# Shaping a minibinder around a phenylalanine loop

A phenylalanine sits in a loop on the surface of our target, a protein listed as Constituent protein. Around it lie small and hydrophobic side chains, with several acidic residues nearby. The sequence shown may be a single domain of the protein.

Target sequence: MSKKYNEDTLVIADTQVRSEVNIDHLGNLGEWIARNRPKRIVHIGDHWDMPSLSSYDRGTAKIEGRRVLADIQAGNDAMRVLLDPLRRLQQHQAGCKKRIYRPEMHFFIGNHEERIKRYENSNPALQGFIGYDHFDLSDWIVHDFLDVGVIEGVAFAHYFYNPNSGRPYGGSAEHRLNKIKRSFVQGHEQGFKYHIEAVGKKRIHGLVVGSFYTHDESYKGPQGNDHWRGVALLRNHKDGEYDLKLMSVEEFL

Starting minibinder, 87 residues: SERGNTTPDQFLNFLEAHILFERYFQGGDEESLREMRELLKENVKDPKDRRVAKLFVKKLYEFVKNSDSKTPRKQILLEIFKELLSM

Backbone model:
């Protein structure tokens, strides 16, 4: 065998986990990971929804605090559900004295995770007591909110923005690709957009990856929940190029 | 040592105390002051929580001390936090 892993990168979009949402599809994606063994896994952010930090809660201070912890724990439990099949595979491989599958794993902080940082910043007395340390990201290489991570020639971030205005780039993938001028992958918008453009002898790819959750978001209105949901597989990911394969969330139900 | 990671119980207690603190300091809710004081006192007295609880109380003290507040609630809080830190 000339190599242990394929050259594929699995991209997981906005998973939007909070207390009381269904996460079975994350376990089924974890089973897919254990079977197909992509070389890299990228979570593009917005895993922890954290609605308890964005909206005003009524009730006692104790109840308000419990909602915050419940949201943190829900995302941690969902991360465990996603990764449990990989961990079981690794335990089996170790027990059989086989080479252990160890994907390179990247997590890009989204604006929903950033809610805990903004809460900490707005409440300086809580600094060091509430923050990203409560999110179980121990298996991941973590990229801070809006930091750009370049992986095999593709730029990843939760979203990209105009550095002069600070505003997120909008519009088509083609438009953004012309502004960013390199292969990019982002989440955040939860809709799917894709464009390939030739630049000399190379191609650059612009990907706005959808979302990967099954519930409806009440704040999005009637049509806001109709977007495509799934994950993206960047096959043969090398030097800024790849072959895109989409897997609908229905493959994981 | 400095601060360590908080346990889930400590997380809940300090977050509750901070919410009560804000309701008193910003909103003037006198009941929240009493609840905050009792909660912090319990944590400062418990040997398992004492060190981390005092670090949290010190953070509250410094925040209030450095605030621009002109209300008498500032001095009331500073006196309470100094008492808790001296326990």
């Amino acid at each position: 065998m000339s190599k242990k892993y394929n050259e594929d990168t699995l991209v997981i979009a906005d998973t939007q986990v909070r207390s009381e949402v269904n996460i079975d599809h994350l376990g089924n994606l974890g089973e897919w990971i254990a079977r197909n063994r992509p070389k890299r896994i990228v979570h593009i952010g917005d895993h922890w929804d954290m609605p308890s930090l964005s909206s005003y809660d009524r009730g006692t201070a104790k109840i308000e605090g419990r909602r915050v912890l419940a949201d943190i724990q829900a995302g941690n439990d969902a991360m465990r559900v996603l990764l449990d099949p990989l961990r079981r595979l690794q335990q089996h491989q170790a027990g059989c004295k086989k080479r252990i599958y160890r994907p390179e794993m990247h997590f890009f902080i989204g604006n929903h995770e950033e809610r805990i940082k903004r809460y900490e910043n707005s409440n300086p007395a809580l600094q060091g007591f509430i923050g990203y340390d409560h999110f179980d990201l121990s298996d991941w290489i973590v990229h801070d909110f809006l930091d750009v991570g370049v992986i095999e020639g593709v730029a990843f971030a939760h979203y990209f923005y105009n550095p002069n205005s600070g505003r997120p780039y909008g519009g088509s993938a083609e438009h953004r690709l012309n502004k960013i001028k390199r292969s990019f992958v982002q989440g955040h918008e939860q809709g799917f957009k894709y464009h390939i453009e030739a630049v000399g002898k190379k191609r650059i790819h612009g990907l706005v990856v959808g979302s990967f959750y099954t519930h409806d978001e009440s704040y999005k209105g009637p049509q806001g929940n109709d977007h495509w949901r799934g994950v993206a597989l960047l096959r043969n990911h090398k030097d800024g190029e790849y072959d895109l394969k989409l897997m609908s969330v229905e493959e994981f139900l | 040592s400095e601060r360590g990671n908080t346990t889930p119980d400590q997380f809940l207690n300090f977050l509750e105390a901070h919410i009560l603190f804000e309701r008193y300091f910003q909103g003037g809710d006198e009941e929240s002051l009493r609840e905050m004081r009792e909660l912090l006192k319990e944590n400062v007295k418990d040997p398992k929580d004492r060190r981390v609880a005092k670090l949290f109380v010190k953070k509250l003290y410094e925040f209030v001390k450095n605030s621009d507040s002109k209300t008498p609630r500032k001095q009331i809080l500073l006196e309470i936090f100094k008492e808790l830190l001296s326990m």

That phenylalanine is Phe129. The binder's third helix lies over it and the neighbouring Ala125, while its first helix reaches across to the target helix running from Ala61 to Gln73. All structures and binding outcomes here are computed, not measured.

Each candidate makes one or more swaps in the template, meaning the best design so far, and is compared with it.

## Candidate 1: H18V

The H18V mutant shows diminished predicted binding. His18, in the binder's first helix, rests against target Asn123 and Leu126. Valine keeps both neighbours, and binder Lys59 gains a hydrogen bond to the backbone of target Gln127, so the contacts do not explain the loss. The template keeps histidine.

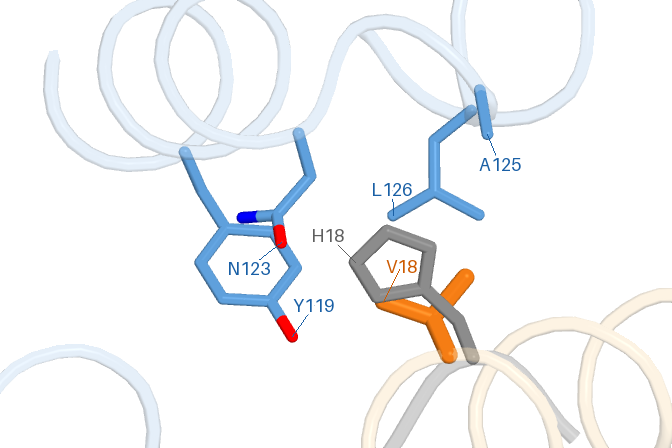
H18V beside target Asn123 and Leu126, with the old side chain in gray, the new one in orange and target residues in blue. Throughout, dashed lines are the polar contacts of just the one model drawn; some don't hold up in repeat predictions, and the text doesn't count them.

## Candidate 2: F11I

For this binder, F11I is predicted to hinder binding. Phe11, also in the first helix, covers a largely hydrophobic target patch made of Val68, Leu69, Ile72, Ile130 and His134. The isoleucine variant cannot be placed reliably, so its contacts are unknown. A smaller, branched side chain may be unable to span the patch. Phe11 stays.

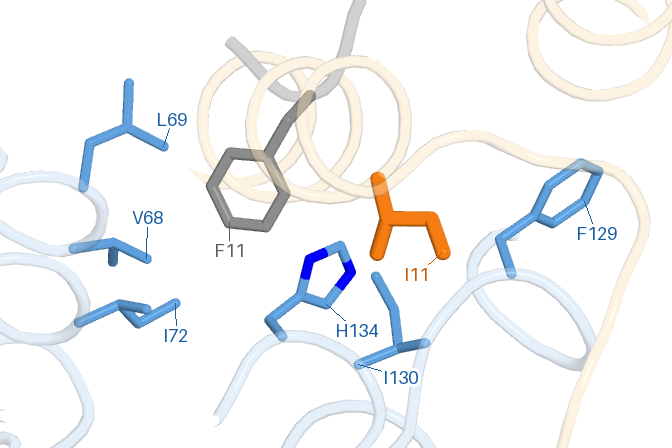
F11I among target Val68, Leu69, Ile72, Ile130 and His134.

## Candidate 3: R3K

The computed consequence of R3K is preserved binding. Arg3, in the binder's N-terminal loop, has no lasting contact with the target, and lysine only grazes target Asp133. Trading one positive charge for another seems to matter little in this loosely attached loop, and the swap is not kept.

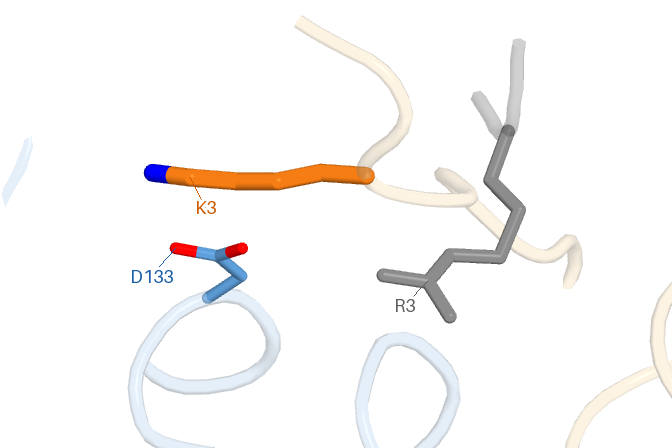
R3K near target Asp133, with the old binder overlaid on the new pose.

## Candidate 4: G4V

With G4V, predicted target binding is greatly enhanced. Gly4, in the same loop, has no stable partner. Valine lies against target Phe129 and forms a backbone-to-backbone hydrogen bond with Gly128. Next door, binder Arg3 now makes salt bridges to target Glu120 and Asp133 and a hydrogen bond to the Ile130 backbone.

Valine allows far fewer backbone conformations than glycine, so it plausibly holds the loop in a shape that fits the target. Binder Phe11 loses target Val68 and binder Val52 eases away from Phe129, apparently at little cost. This candidate becomes the template.

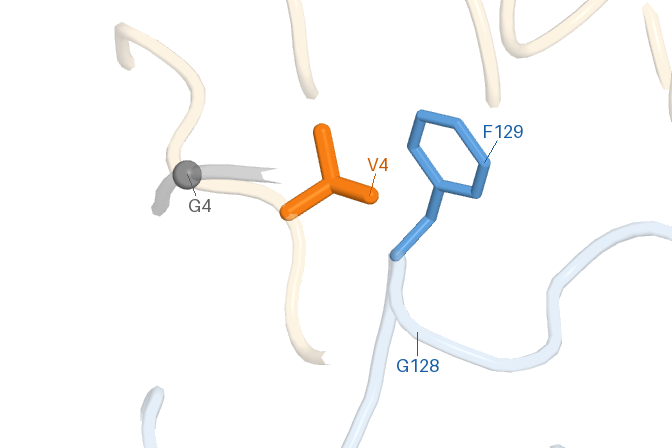
G4V next to target Gly128 and Phe129.

## Candidate 5: R3G/E22H/V52M

R3G/E22H/V52M is expected to hinder binding severely. Gly3 makes a backbone hydrogen bond with target Gly128 but gives up arginine's salt bridges. In the first helix, His22 loses the faint contact Glu22 has with target Asn123, while in the third, Met52 reaches target Phe129 more fully than valine. The missing arginine is the likeliest cause, though the swaps are not separated here. None is kept.

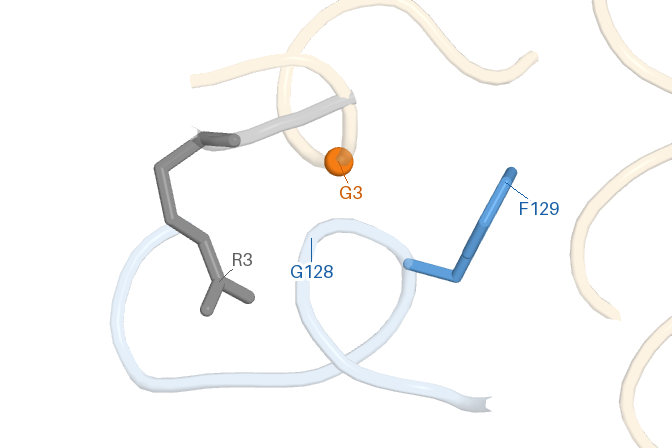
R3G near target Gly128 and Phe129, with the old binder overlaid on the new pose.

## Candidate 6: E16Q

E16Q results in preserved binding in the prediction. Glutamate and glutamine at this first-helix position both lie against target Ala61 and Lys62, while binder Leu12 trades target Leu69 for Gly65. The negative charge appears to add little, despite the nearby lysine. The template is unchanged.

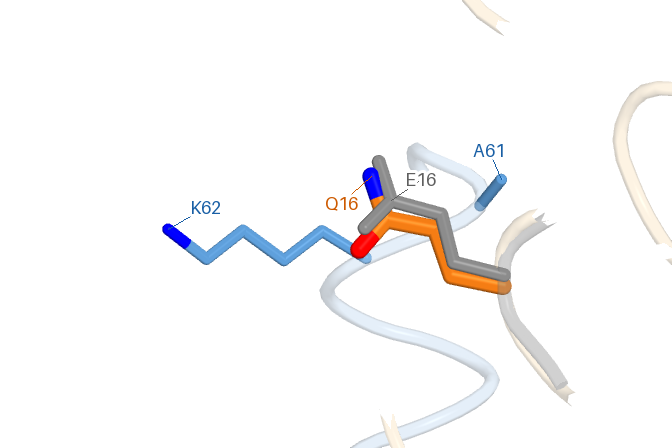
E16Q beside target Ala61 and Lys62.

## Candidate 7: R3L

The R3L mutant has sharply diminished predicted binding. Leucine touches target Asp133, but it cannot reproduce arginine's salt bridges to Glu120 and Asp133 or its hydrogen bond to the Ile130 backbone. This lone swap suggests that, with Val4 in place, the binder's loop depends on polar bonds to this acidic corner. Arg3 stays.

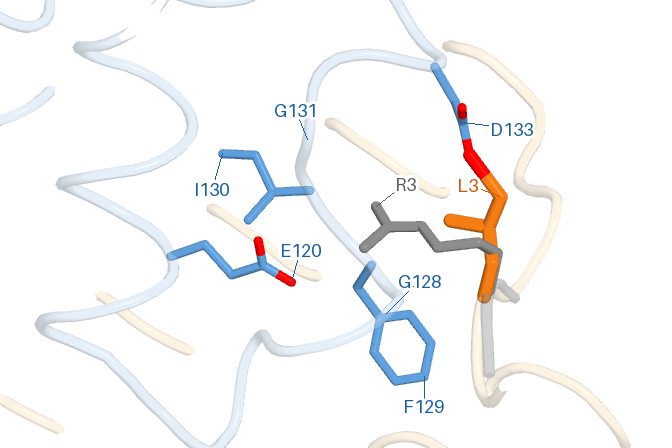
R3L with target Glu120, Ile130 and Asp133.

## Candidate 8: E16I

For this binder, E16I helps modelled binding. Isoleucine meets the same target residues as glutamate, Ala61 and Lys62, and probably makes a better partner for alanine's methyl group and lysine's hydrocarbon stem.

Contacts shift elsewhere too: binder Phe11 regains target Val68 and binder Leu12 reaches Gly65, while binder Lys59 and Leu60 leave target Ala125. Ile16 joins the template.

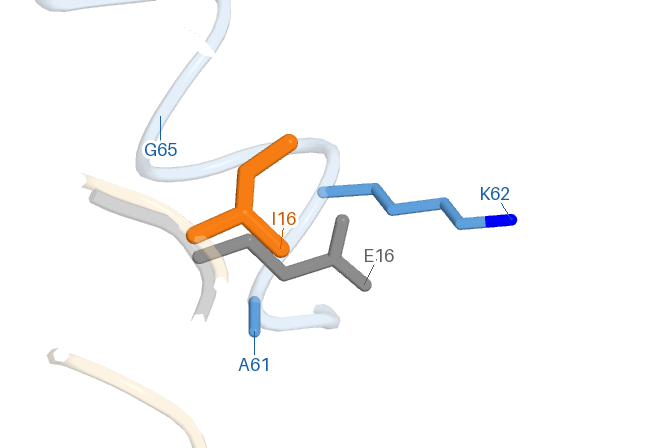
E16I beside target Ala61, Lys62 and Gly65.

## Candidate 9: F11M/V52L/L55I

The predicted consequence of F11M/V52L/L55I is preserved binding. Met11 covers the same target patch as phenylalanine except for Val68. In the third helix, Leu52 remains at the fringe of target Phe129, while Ile55 makes fuller contact with it.

In the binder's loop, Arg3 and Val4 lose their hydrogen bonds to the target backbone and Thr6 gains one. Gains and losses may cancel, and these swaps are not carried forward.

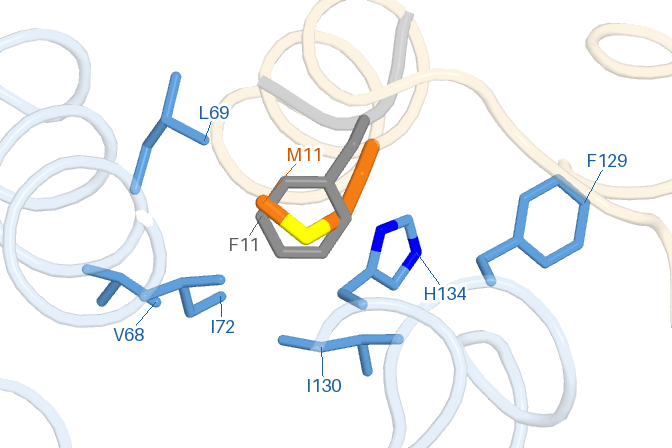
F11M among target Leu69, Ile72, Ile130 and His134.

## Candidate 10: L20F

With L20F, computed target binding is greatly diminished. Leucine and phenylalanine at this first-helix position both touch target Ala61, and binder Thr6 even gains a hydrogen bond to target His134. The contacts offer no clear explanation, although a rigid ring may be too bulky here. The template keeps Leu20.

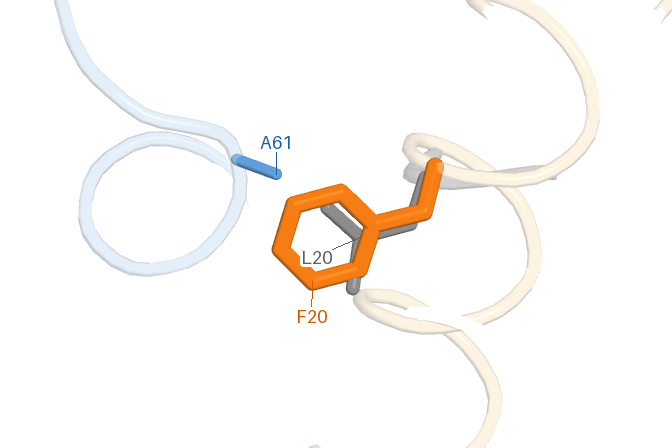
L20F next to target Ala61.

## Candidate 11: V52Y

V52Y is predicted to help binding. Like valine, tyrosine only brushes target Phe129, so the benefit may be indirect. Along the binder's third helix, Leu55 now meets target Phe129, and Phe56 and Lys59 settle against target Ala125 as binder Phe63 leaves it. Binder Phe11 also loses target Val68. The larger side chain may change how the helix sits, and Tyr52 enters the template.

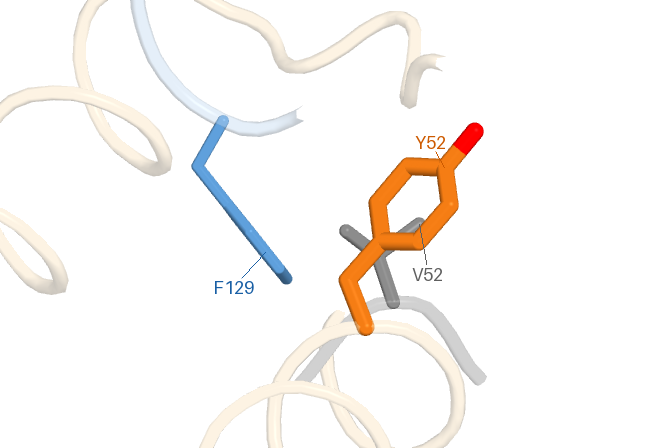
V52Y near target Phe129.

## Candidate 12: I16S

The modelled consequence of I16S is much weaker binding. Serine still touches target Ala61 but no longer reaches Lys62, and binder Leu12 loses target Leu69. Isoleucine thus leads at this position, glutamate and glutamine follow, and serine fares poorly. That pattern suggests a need for hydrocarbon surface, which the longer polar side chains partly supply. Ile16 stays.

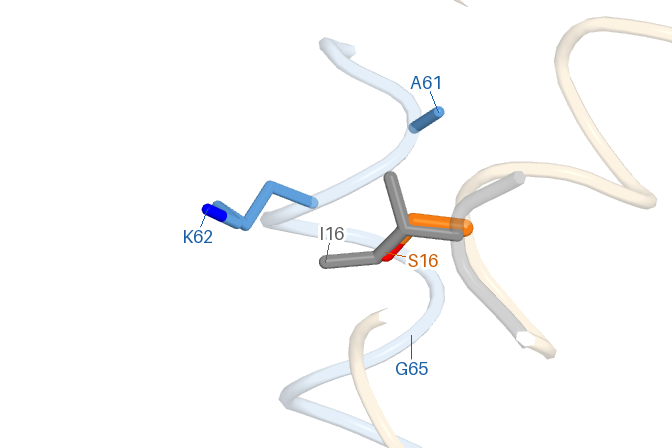
I16S beside target Ala61, Lys62 and Gly65.

## Candidate 13: R23E

The R23E mutant shows diminished predicted binding. From the first helix, Arg23 forms a salt bridge with target Glu64, donates a hydrogen bond to the Gly59 backbone and leans on Ala61. Glutamate loses all of these and brings a negative charge close to Glu64, which probably adds repulsion. The template keeps arginine.

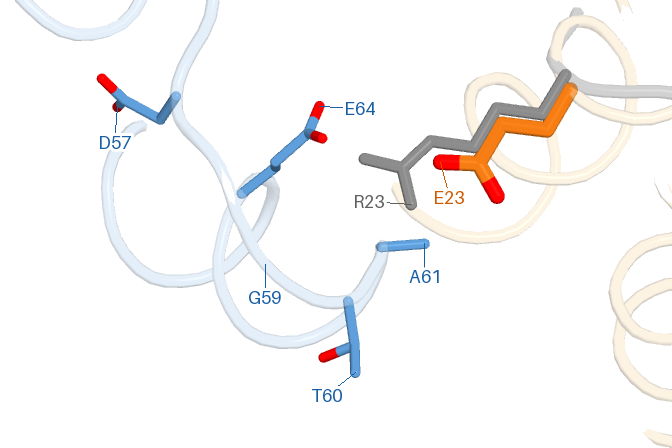
R23E with target Gly59, Ala61 and Glu64.

## Candidate 14: T6M/F14V/F63T

For this binder, T6M/F14V/F63T is expected to help binding. In the loop, Thr6 only skims target His134, whereas Met6 lies against Phe129. In the first helix, Val14 keeps phenylalanine's contact with that same target ring. In the third, Thr63 exchanges a nonpolar contact with target Pro124 for a hydrogen bond to the Ala125 backbone.

Binder Leu15 and Leu55 lose target Tyr119 and Phe129, respectively. The new contacts may outweigh those losses, but no single swap can take the credit. All three enter the template.

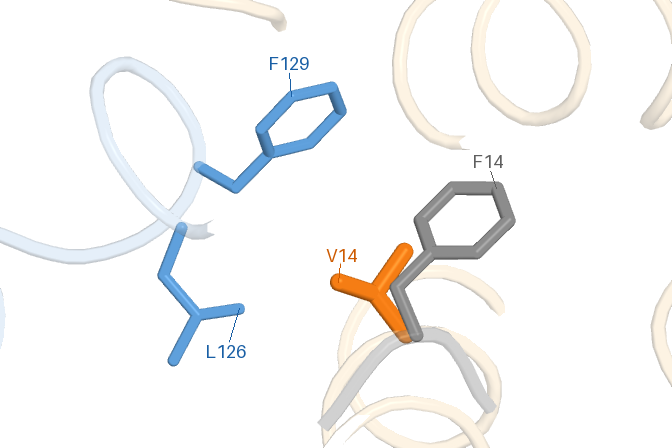
F14V beside target Leu126 and Phe129.

## Candidate 15: F11V/H18N/K59L

F11V/H18N/K59L results in greatly weakened predicted binding. Val11 abandons the target's hydrophobic patch, keeping just a marginal contact with His134. Asn18 retains histidine's neighbours and adds a hydrogen bond to target Asn123, and Leu59 touches target Ala125 and Phe129 as lysine does.

The binder's loop also loses its salt bridge to target Glu120 and its hydrogen bonds to Gly128 and Ile130. Shrinking Phe11 is a plausible cause, given F11I, but the other swaps may contribute. None is kept.

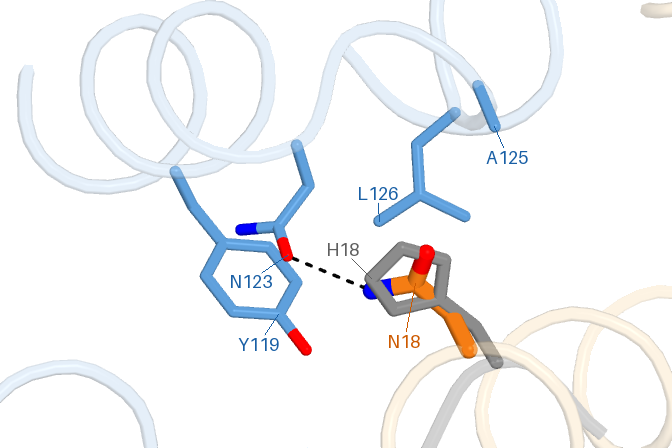
H18N with target Tyr119, Asn123 and Leu126.

## Candidate 16: I19L

In the I19L mutant, computed target binding is preserved. Both isomers reach from the first helix to target Ala61 and Glu64, and binder Arg23 picks up a contact with target Thr60. The position seems indifferent to where the side chain branches. The template retains Ile19.

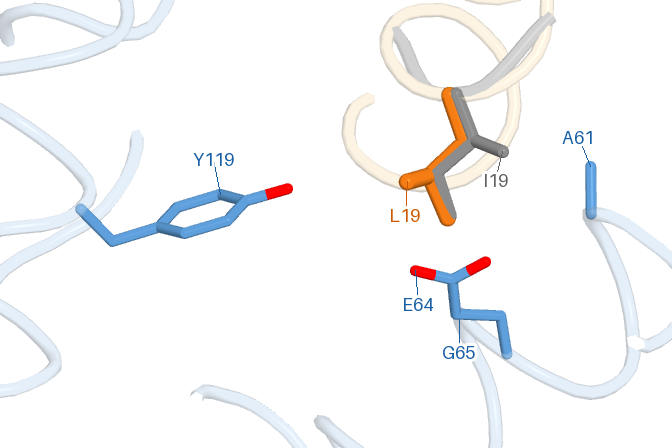
I19L beside target Ala61 and Glu64.

## Candidate 17: F56M

For this binder, F56M is predicted to be binding-neutral. Phe56, in the third helix, spans target Ala125, Leu126 and Phe129, while methionine keeps only Phe129. That may be the contact that matters most at this position. Phe56 stays.

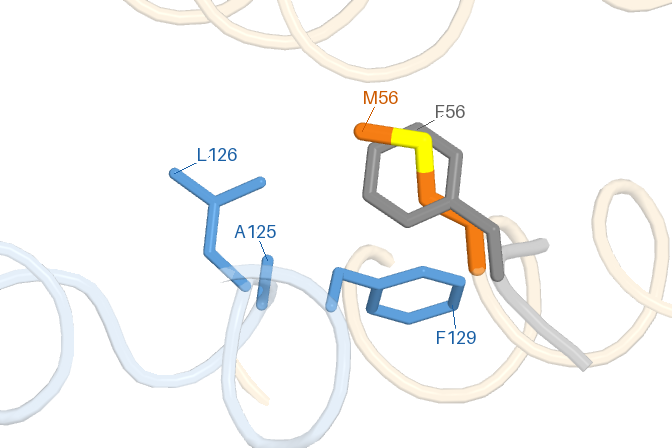
F56M with target Ala125, Leu126 and Phe129.

## The final design: G4V/T6M/F14V/E16I/V52Y/F63T

The best design overall is candidate 14, which also carries G4V, E16I and V52Y from earlier templates. Its predicted binding is far better than that of the starting design, and its interface is modelled with confidence.

Final sequence: SERVNMTPDQFLNVLIAHILFERYFQGGDEESLREMRELLKENVKDPKDRRYAKLFVKKLYETVKNSDSKTPRKQILLEIFKELLSM

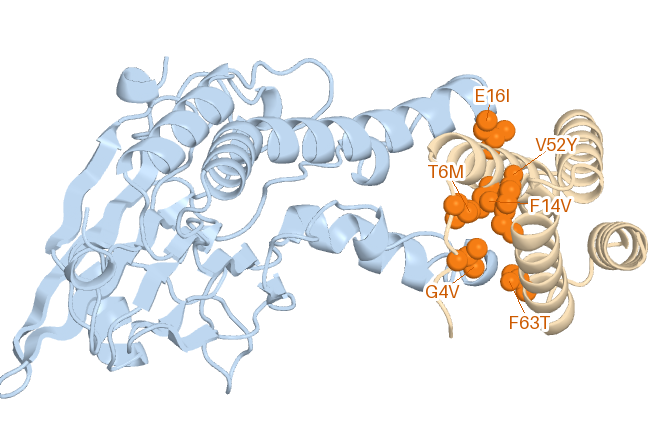
The final complex, with the target in pale blue, the binder in pale orange and side chains that differ from the start as orange spheres.

## What this target wants from a binder

The predictions favor an N-terminal loop that lies along the target from Gly128 to Ile130. Valine does much better than glycine at binder position 4, and with it in place, arginine at position 3 pairs with target Glu120 and Asp133. Binder Arg23 makes a similar pairing with target Glu64.

They also favor nonpolar cover for target Phe129, supplied by binder Val4, Met6, Val14, Phe56 and the stem of Lys59, with Tyr52 at the edge and Thr63 bonded to the nearby target backbone. Binder position 11 suits a long or aromatic hydrophobic side chain that reaches target Leu69, Ile72 and Ile130. Around target Ala61, medium aliphatic side chains fare best: isoleucine at binder position 16, isoleucine or leucine at 19, and leucine at 20.

The binder swaps to avoid, by these predictions, are leucine in place of the engaged Arg3, short branched residues at 11, serine at 16, valine at 18, phenylalanine at 20 and a negative charge at 23.